The target was an antibiotic biosynthesis monooxygenase from Thermincola.

Target sequence: MIISIGRLVFKPGMEAKGLETVFENSALGAEQKGCLEATVLQNLDNPAEVLLISKWQDQVSYSNAITNLKRDPKARRLFLKVLPQLEKQPTYASYKILPT

Starting antibody Fv, numbered sequentially along each chain: VH: DVQLQESGPSLVKPSQTLSLTCSVTGDYKHNWDWSWIRKFPGNRLEYMGYVGAVGGAEYNPSLKSRISITRDTSKNQYYLDLNSVTTEDTATYYCANSRLTYWGQGTLVTVSA VL: DIVLTQSPATLSVTPGNSVSLSCRASQSISNYLHWYQQKSHESPRLLIKYASTLESGIPSRFSGSGSGTDFTLSINSVETEDFGMYFCQQGLDDIYTFGGGTKLEIK

Structure prediction before any mutation:
């Protein structure tokens, strides 16, 4: 299983509008084959910071989803919509779950 | 399952504000967007707009100066206000989720003097 | 503004025969085209999502095809319960648009 974490920081005053765009983007990602879970977190100390957390069945399904979304005109429209709302470029990292 | 129910007046006079309520029950998600759609006599459908999870809204440009879509999350209710109505606003009004998979049963609103 | 043009406006068919309904978009919408059925006194019902994906609970006699600008809804062996209005809808823009509809009626 793979966890993807995206970190977004909105411009001051753009937090509500940014969250609306992020919810739409998270919903599009959640429709991809192999997405098990999608969650949006807001930093309690800094409401301008959000995390997009998604859980994927495996690395292949995650890689396929990223490829599909890069070609998707709706994903492109959402990305262009969110860019002016961001203070800086978003960062993404993927993680495997270690047994405990 | 999700259930939607439109409510409001069935008759509105020209120049008044048409106000409708959508009540939602069942297994819905709080981050869903909620839409209003209307069907004119003659079977033409028009998407009016939506309200998002945190209250942001987008409207059909043809209605933008007259329309307001709002929500009360504590009541699970979504509201349509259409100002300055004319007889051309006579239609059946539906609420639906953003993917248009769940629809209310619709309410006919007649605009007449 | 994305315009959807449905044809024909009315389609008369004898039950048991197969039909195809056309929807054309004024610009490419990829696969963001959805099909709805609306019977008299009922709300619209989603049949096909993303041009070709059958919605859960919809009979397999319904199918969709197309991408870009040209889309088709097919009904194999039409049943009496299938008569009514059919609408296409684009989901690419924030503000959706609908086609003008095709009325499927008994011949």

Every structure and binding outcome described here was predicted by computation, and none was measured.

The first variant carried heavy-chain A53W. In the starting design, which served as the initial reference, this CDR-H2 alanine lay against target Phe23 and hydrogen-bonded to target Glu20 through its backbone. Once A53W was made, the predicted interaction with the target was undermined. The variant could not be placed reliably on the target, so its contacts were unknown. The large indole may have been hard to accommodate in these surroundings, and the mutation was set aside.

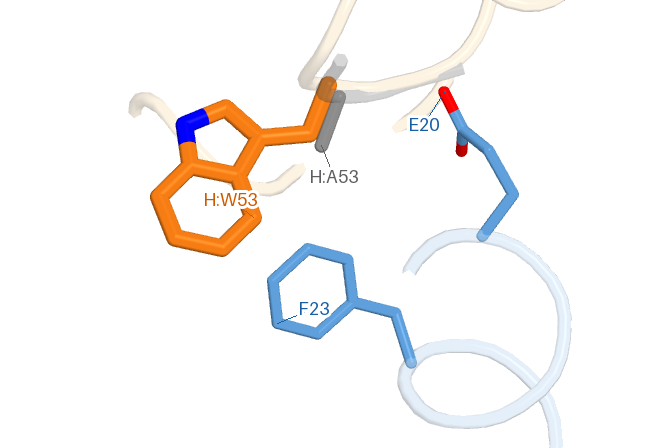
Heavy-chain A53W laid onto the reference pose near target Glu20 and Phe23, with the old side chain in gray, the new one in orange and target residues in blue. Only one of the repeated predictions is pictured each time, with dashes for its possible hydrogen bonds; the text goes by what most predictions agree on, which may be fewer bonds.

Next came light-chain Y32N+Y50R. Tyr32 in CDR-L1 hydrogen-bonded to target Asp72 and rested against Asp72 and Lys74, while Tyr50 in CDR-L2 hydrogen-bonded to target Glu31. In terms of binding, the pair presumably made the antibody inferior to the reference. Again no dependable pose emerged. Arginine might in principle pair with a glutamate, but two aromatic rings had been given up at once, and the loss could not be assigned to either.

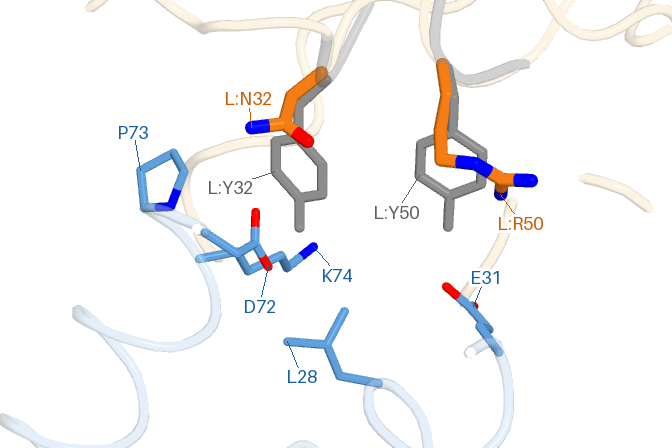
Light-chain Y32N+Y50R laid onto the reference pose, with target Leu28, Glu31, Asp72, Pro73 and Lys74.

Heavy-chain D33S replaced a CDR-H1 aspartate that sat close to two other acidic residues, target Glu20 and Glu24. The predicted verdict was a large gain, and the variant became the reference. Ser33 made no lasting contact with the target, so the benefit probably came from removing charge repulsion. A residue can improve an interface simply by no longer opposing it.

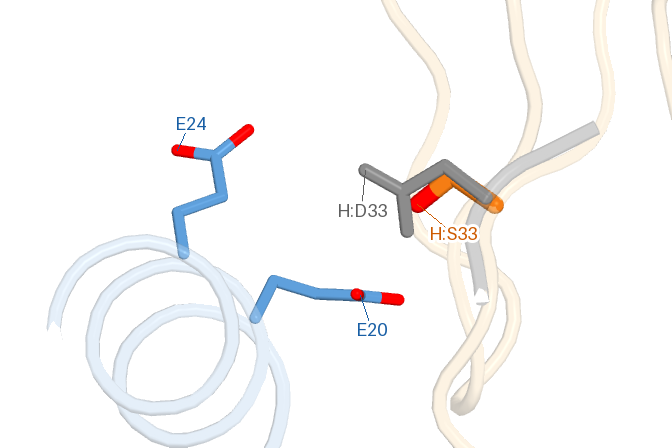
Heavy-chain D33S beside target Glu20 and Glu24.

The following variant combined heavy-chain G56L+light-chain G91S. Both glycines made backbone hydrogen bonds, Gly56 in CDR-H2 to target Glu20 and Gly91 in CDR-L3 to target Lys74. Modelled in complex with the target, this variant was seemingly a stronger binder, and both mutations were carried forward. The two backbone bonds survived, and Leu56 added side-chain contact with target Ala16, Lys17 and Glu20. Even charged residues have hydrocarbon stems that a leucine can cover. That packing was a plausible source of the gain, although a contribution from Ser91 could not be excluded.

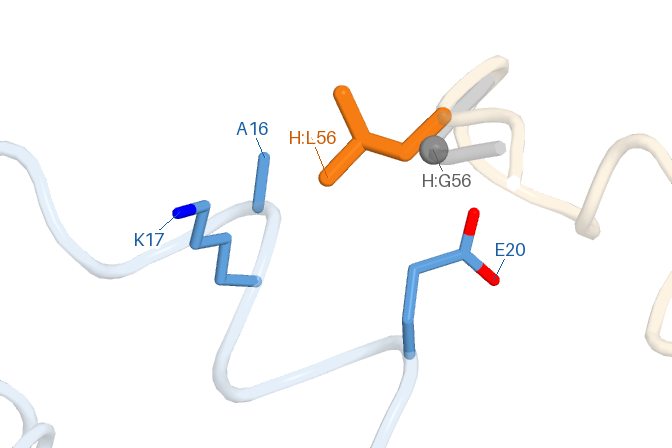
Heavy-chain G56L with target Ala16, Lys17 and Glu20.

Heavy-chain R99D+light-chain Y32F altered two polar contacts. Arg99 in CDR-H3 lay against target Glu31 and formed a salt bridge with it, while Tyr32 touched target Leu28, Asp72 and Lys74 and hydrogen-bonded to Asp72. With these mutations made, the predicted interaction was severely undermined. The model gave no trustworthy arrangement for the complex. Aspartate would turn an attraction to Glu31 into a repulsion, and phenylalanine lacks tyrosine's hydrogen-bonding hydroxyl, so either could have been responsible.

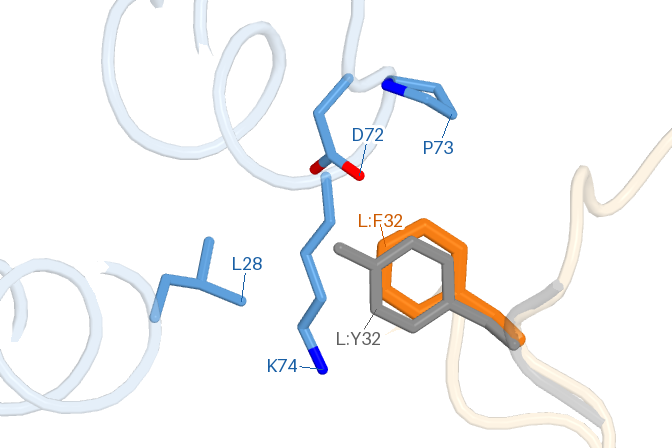
Light-chain Y32F laid onto the reference pose, with target Leu28, Asp72, Pro73 and Lys74.

Heavy-chain S33P+A53W revisited two positions. Ser33 had no stable target contact, and Ala53 still touched target Phe23 and made its backbone bond to target Glu20. The combination presumably made the antibody superior to the reference at binding, and it became the new reference.

Pro33 also stayed clear of the target. Trp53 kept the backbone bond, spread across target Glu20, Phe23, Glu24 and Ala27, and hydrogen-bonded to Glu24. Heavy-chain Val54 gained contact with Phe23, while heavy-chain Asn31 lost it and light-chain Tyr50 stopped leaning on target Glu31. The same tryptophan had fared poorly in the starting design, so its effect apparently depended on context. Replacing the nearby aspartate, or stiffening CDR-H1 with proline, may have let it settle, but no variant separated these possibilities.

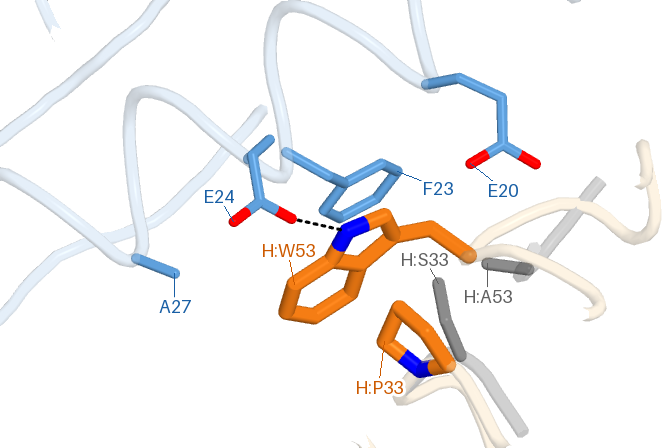
Heavy-chain S33P+A53W with target Glu20, Phe23, Glu24 and Ala27.

Heavy-chain V54K put a charge in place of a valine that nestled among target Ala16, Leu19, Glu20 and Phe23 and bonded to Glu20 through its backbone. The computed result was a large loss. Lys54 retained that bond and still touched Ala16 and Glu20, but no longer reached Leu19 or Phe23. Heavy-chain Trp53 also lost its backbone bond to Glu20 and its contact with target Ala27. Despite the neighboring glutamate, no salt bridge formed, suggesting that this spot was better treated as a hydrophobic patch.

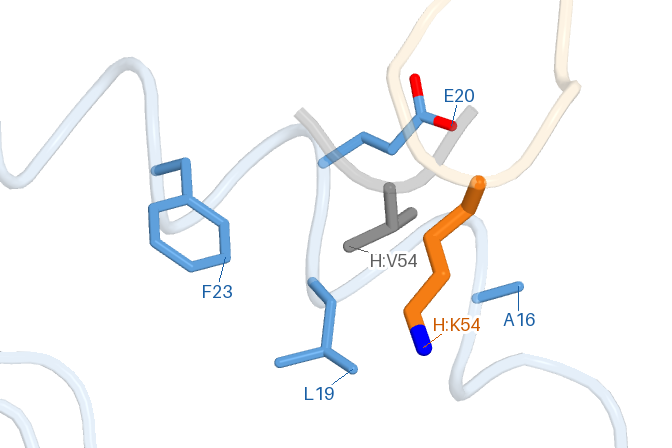
Heavy-chain V54K with target Ala16, Leu19, Glu20 and Phe23.

Light-chain Y32I changed only the tyrosine that lay against target Asp72 and Lys74 and hydrogen-bonded to Asp72. In the modelled complex, this variant appeared to be a much weaker binder. Ile32 touched Lys74 alone, and added contact between heavy-chain Arg99 and target Glu31 did not compensate. Tyrosine's reach and hydroxyl probably both mattered, which would fit the losses in the variants containing asparagine or phenylalanine here.

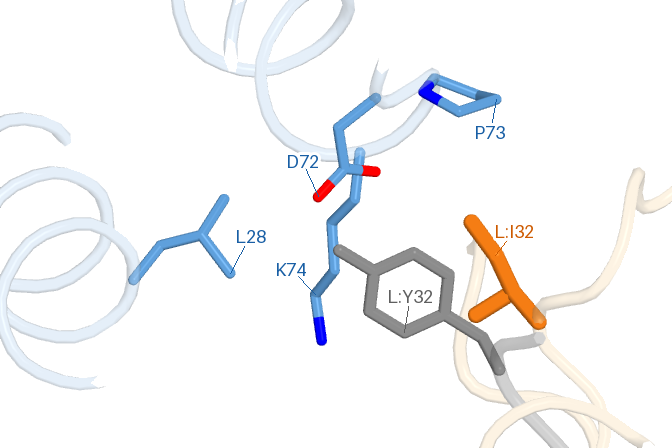
Light-chain Y32I with target Leu28, Asp72, Pro73 and Lys74.

Light-chain D94G removed a CDR-L3 aspartate that formed a salt bridge with target Lys81. After this mutation, the predicted interaction remained about as it was, and the reference was retained. Gly94 had no persistent contact, but heavy-chain Glu58 took over the pairing with Lys81, which may have offset the loss. Light-chain Asp93 also lost its salt bridge to target Arg77, and heavy-chain Trp53 its packing against target Glu20 and Ala27, with no evident net cost.

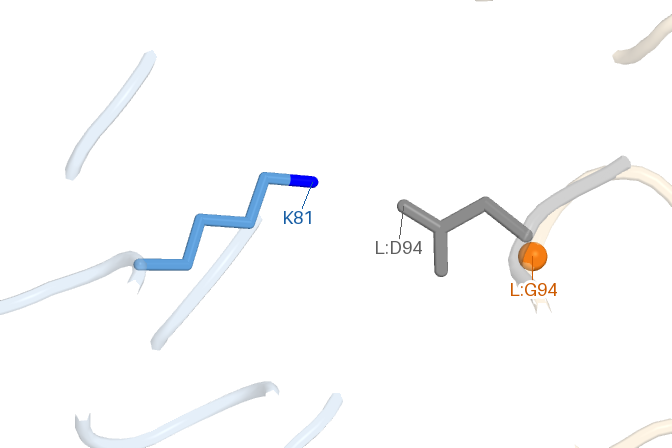
Light-chain D94G beside target Lys81.

Heavy-chain G52S added a small side chain to a CDR-H2 glycine that only grazed target Glu20. As a binder, the resulting antibody was presumably far inferior to the reference. Ser52 now pressed against Glu20, while neighboring Trp53 lost its backbone bond to that glutamate and its packing against Glu20 and target Ala27. Light-chain Tyr50 regained contact with target Glu31. The glycine probably left the room the loop needed to close around Glu20, so even a serine could crowd it.

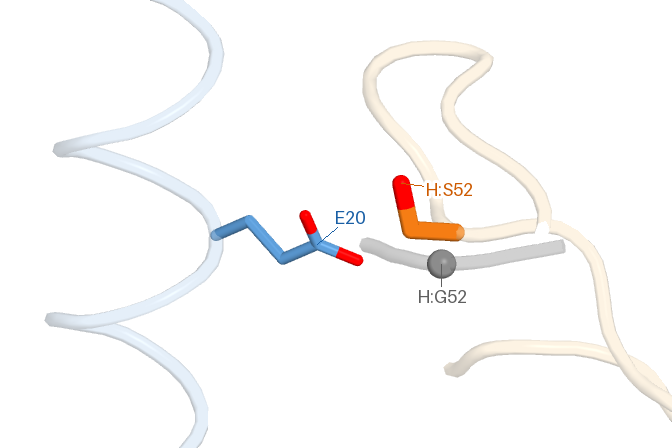
Heavy-chain G52S beside target Glu20.

Heavy-chain L56N exchanged the leucine covering target Ala16, Lys17 and Glu20 for a polar residue of similar size. The prediction was a large loss. Asn56 kept its backbone bond and side-chain contact with Glu20 but released Ala16 and Lys17. Along the same loop, Trp53 lost target Ala27 and Val54 lost target Phe23. This single mutation supported the inference that nonpolar packing at heavy-chain position 56 mattered beyond the backbone bond.

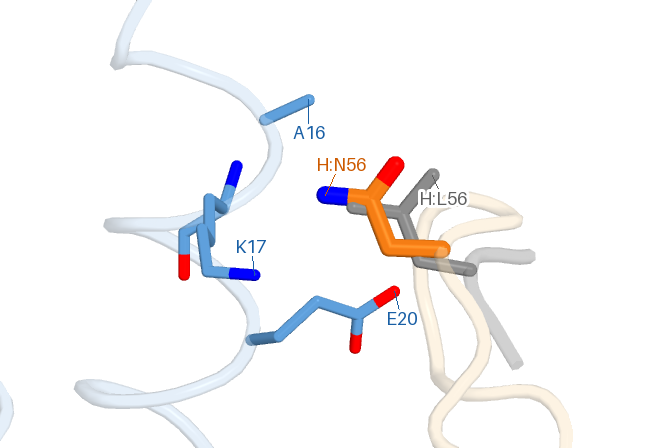
Heavy-chain L56N with target Ala16, Lys17 and Glu20.

Heavy-chain L56F+light-chain S30R enlarged both that leucine and a CDR-L1 serine resting against target Pro73. Modelled with the target, the variant was seemingly a far weaker binder. Its position on the target was too uncertain for contacts to be read. Phenylalanine may have been too bulky, or arginine unwelcome beside a target helix rich in lysine and arginine, but the two effects could not be separated.

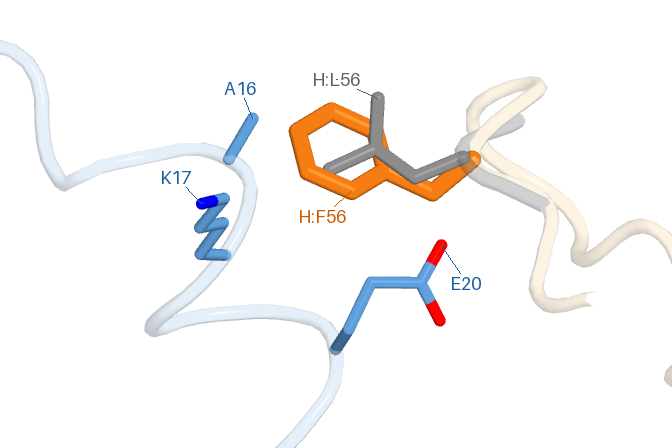
Heavy-chain L56F laid onto the reference pose, with target Ala16, Lys17 and Glu20.

Heavy-chain G55A+L56W changed adjacent CDR-H2 residues. Both made backbone bonds to target Glu20, and Leu56 also covered target Ala16, Lys17 and Glu20. Once both were replaced, the modelled interaction was greatly weakened. Neither backbone bond remained: Ala55 had no consistent contact, and Trp56 touched only Lys17 and Glu20. Heavy-chain Trp53 and Val54 lost some packing too. The loop had probably changed shape, whether because alanine restricted a turn that needed glycine or because tryptophan did not fit.

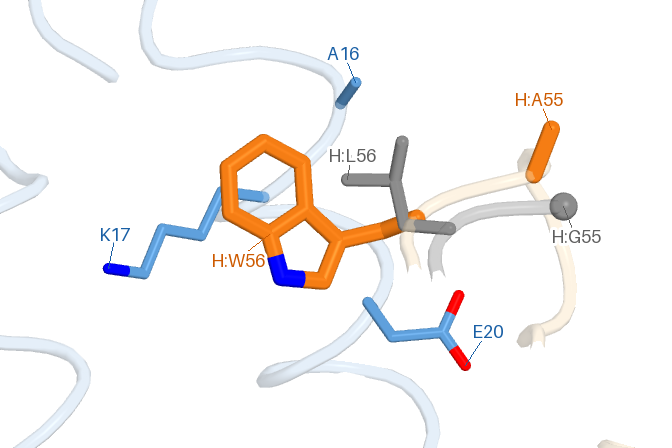
Heavy-chain G55A+L56W with target Ala16, Lys17 and Glu20.

Light-chain S30L placed a larger, nonpolar side chain where serine touched target Pro73. In terms of binding, it presumably left the antibody well below the reference. Leu30 made no sustained target contact, and light-chain Leu92 lost its contact with target Arg77. Extra bulk may have shifted this edge of the interface, as it might have with arginine, although these modest contact changes did not fully explain so large a drop.

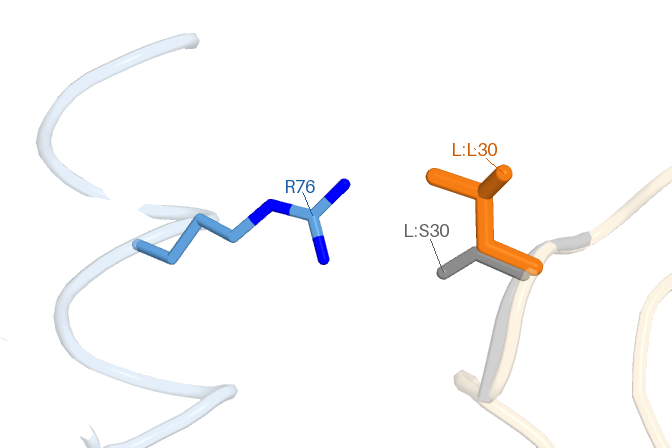
Light-chain S30L near target Arg76, with the reference antibody laid onto the variant's pose.

Heavy-chain G55P acted alone on the glycine whose backbone bonded to target Glu20. The computed verdict was a large loss. No reliable complex was obtained. Proline has no backbone amide hydrogen to donate to a carboxylate and tightly restricts the chain's geometry. Together with the alanine-containing variant, this suggested that the turn depended on glycine's flexibility.

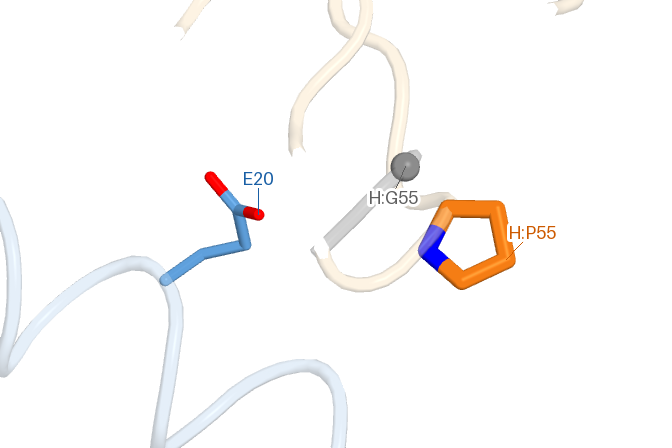
Heavy-chain G55P beside target Glu20.

Heavy-chain Y28L+L56G paired a change at a CDR-H1 tyrosine that had no regular target contact with removal of the leucine side chain over target Ala16, Lys17 and Glu20. In the modelled complex, the variant looked like a weaker binder. Leu28 of the heavy chain likewise stayed off the target, Gly56 kept only the backbone bond to Glu20, and Trp53 lost packing against Glu20 and target Ala27. Losing the leucine at position 56 was the likelier cause, though an indirect effect of Y28L remained possible.

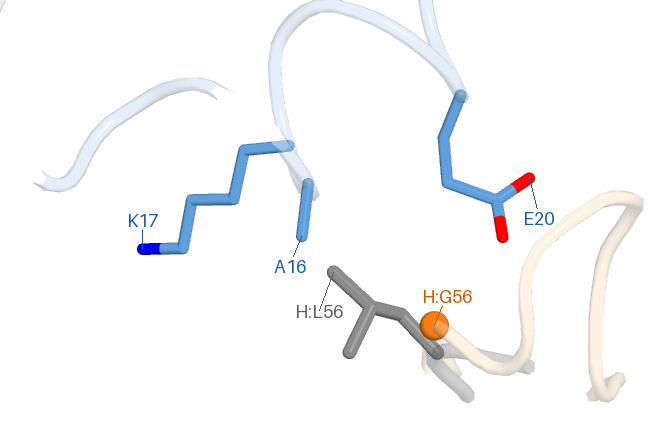
Heavy-chain L56G with target Ala16, Lys17 and Glu20.

Heavy-chain L56V+R99K made two conservative exchanges, at the leucine contacting target Ala16, Lys17 and Glu20 and at the arginine paired with target Glu31. With both in place, the predicted interaction was essentially preserved, and the reference stayed unchanged. Val56 held Ala16, Glu20 and the backbone bond but not Lys17, and Lys99 maintained the salt bridge. Heavy-chain Trp53 again lost packing against Glu20 and target Ala27. Keeping an aliphatic side chain at one position and a positive charge at the other was apparently sufficient.

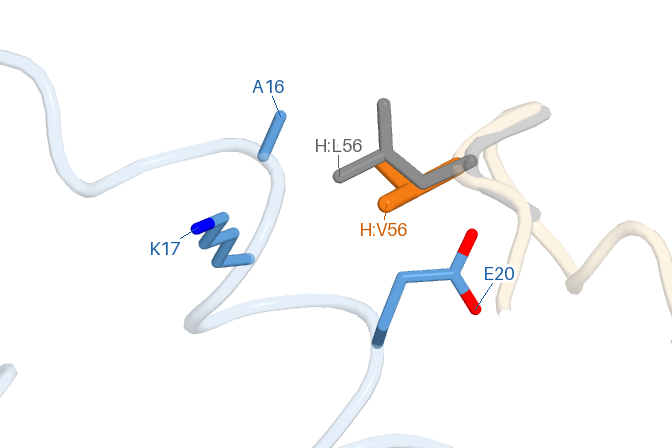
Heavy-chain L56V with target Ala16, Lys17 and Glu20.

Light-chain D93G+D94Y replaced the two aspartates that formed salt bridges with target Arg77 and Lys81, respectively. The pair presumably made the antibody a poorer binder than the reference, and it was not kept. Gly93 only brushed Arg77, while Tyr94 lay against target Glu24 and Lys81 and hydrogen-bonded to the backbone of Arg77. Heavy-chain Arg99 gained contact with target Glu31, and Trp53 lost packing against target Glu20 and Ala27. Since D94G alone had been tolerated, removing both negative charges from this basic patch may have been the problem, though a poor fit of the tyrosine was also possible.

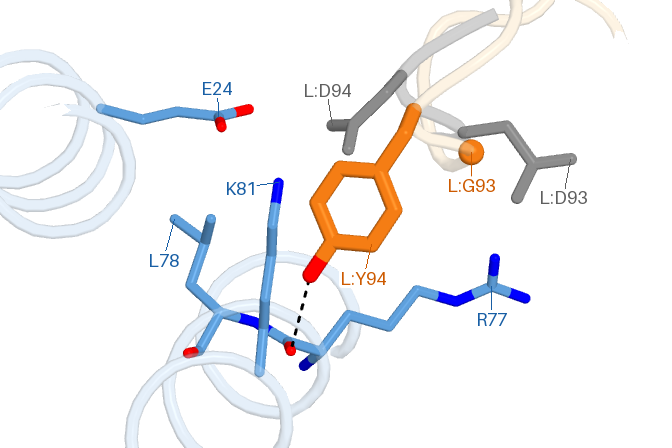
Light-chain D93G+D94Y with target Glu24, Arg77, Leu78 and Lys81.

The best design overall was the reference established by heavy-chain S33P+A53W. It differed from the start by heavy-chain D33P+A53W+G56L and light-chain G91S, had a confidently modelled interface, and was predicted to bind far better.

Final sequence: VH: DVQLQESGPSLVKPSQTLSLTCSVTGDYKHNWPWSWIRKFPGNRLEYMGYVGWVGLAEYNPSLKSRISITRDTSKNQYYLDLNSVTTEDTATYYCANSRLTYWGQGTLVTVSA VL: DIVLTQSPATLSVTPGNSVSLSCRASQSISNYLHWYQQKSHESPRLLIKYASTLESGIPSRFSGSGSGTDFTLSINSVETEDFGMYFCQQSLDDIYTFGGGTKLEIK

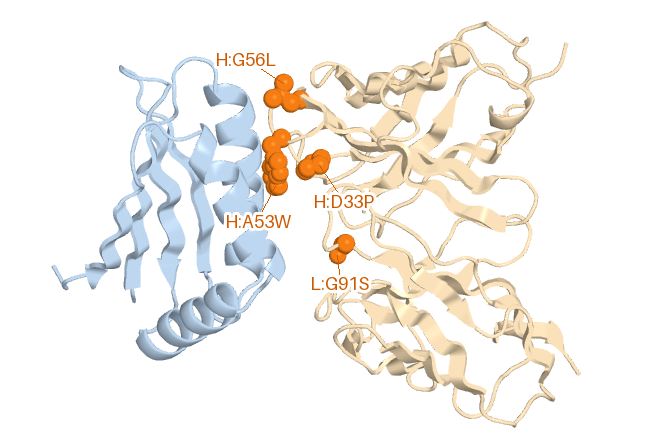
The whole final complex, with the target in pale blue, the antibody in pale orange and side chains that differ from the start as orange spheres.

Taken together, the predictions favored a CDR-H2 loop that gripped target Glu20 through the backbone of heavy-chain residues 53 to 56, with glycine at positions 52 and 55. Its side chains covered the surrounding helix: tryptophan at 53 in the improved background, valine at 54 over target Leu19 and Phe23, and leucine, or possibly valine, at 56. Heavy-chain position 33 was best left uncharged, and position 99 positive opposite target Glu31.

In the light chain, the models favored tyrosine at 32 for target Asp72 and Lys74, a small residue at 30 beside target Pro73, and some negative charge in CDR-L3 facing target Arg77 and Lys81. Light-chain Tyr50 and Leu92 also contacted the target, but neither was tested alone. The changes to avoid, on these predictions, were an acid at heavy-chain 33, polar or charged replacements for the aliphatic residues of CDR-H2, loss of that loop's glycines at 52 and 55, removal of light-chain Tyr32, and added bulk at light-chain 30.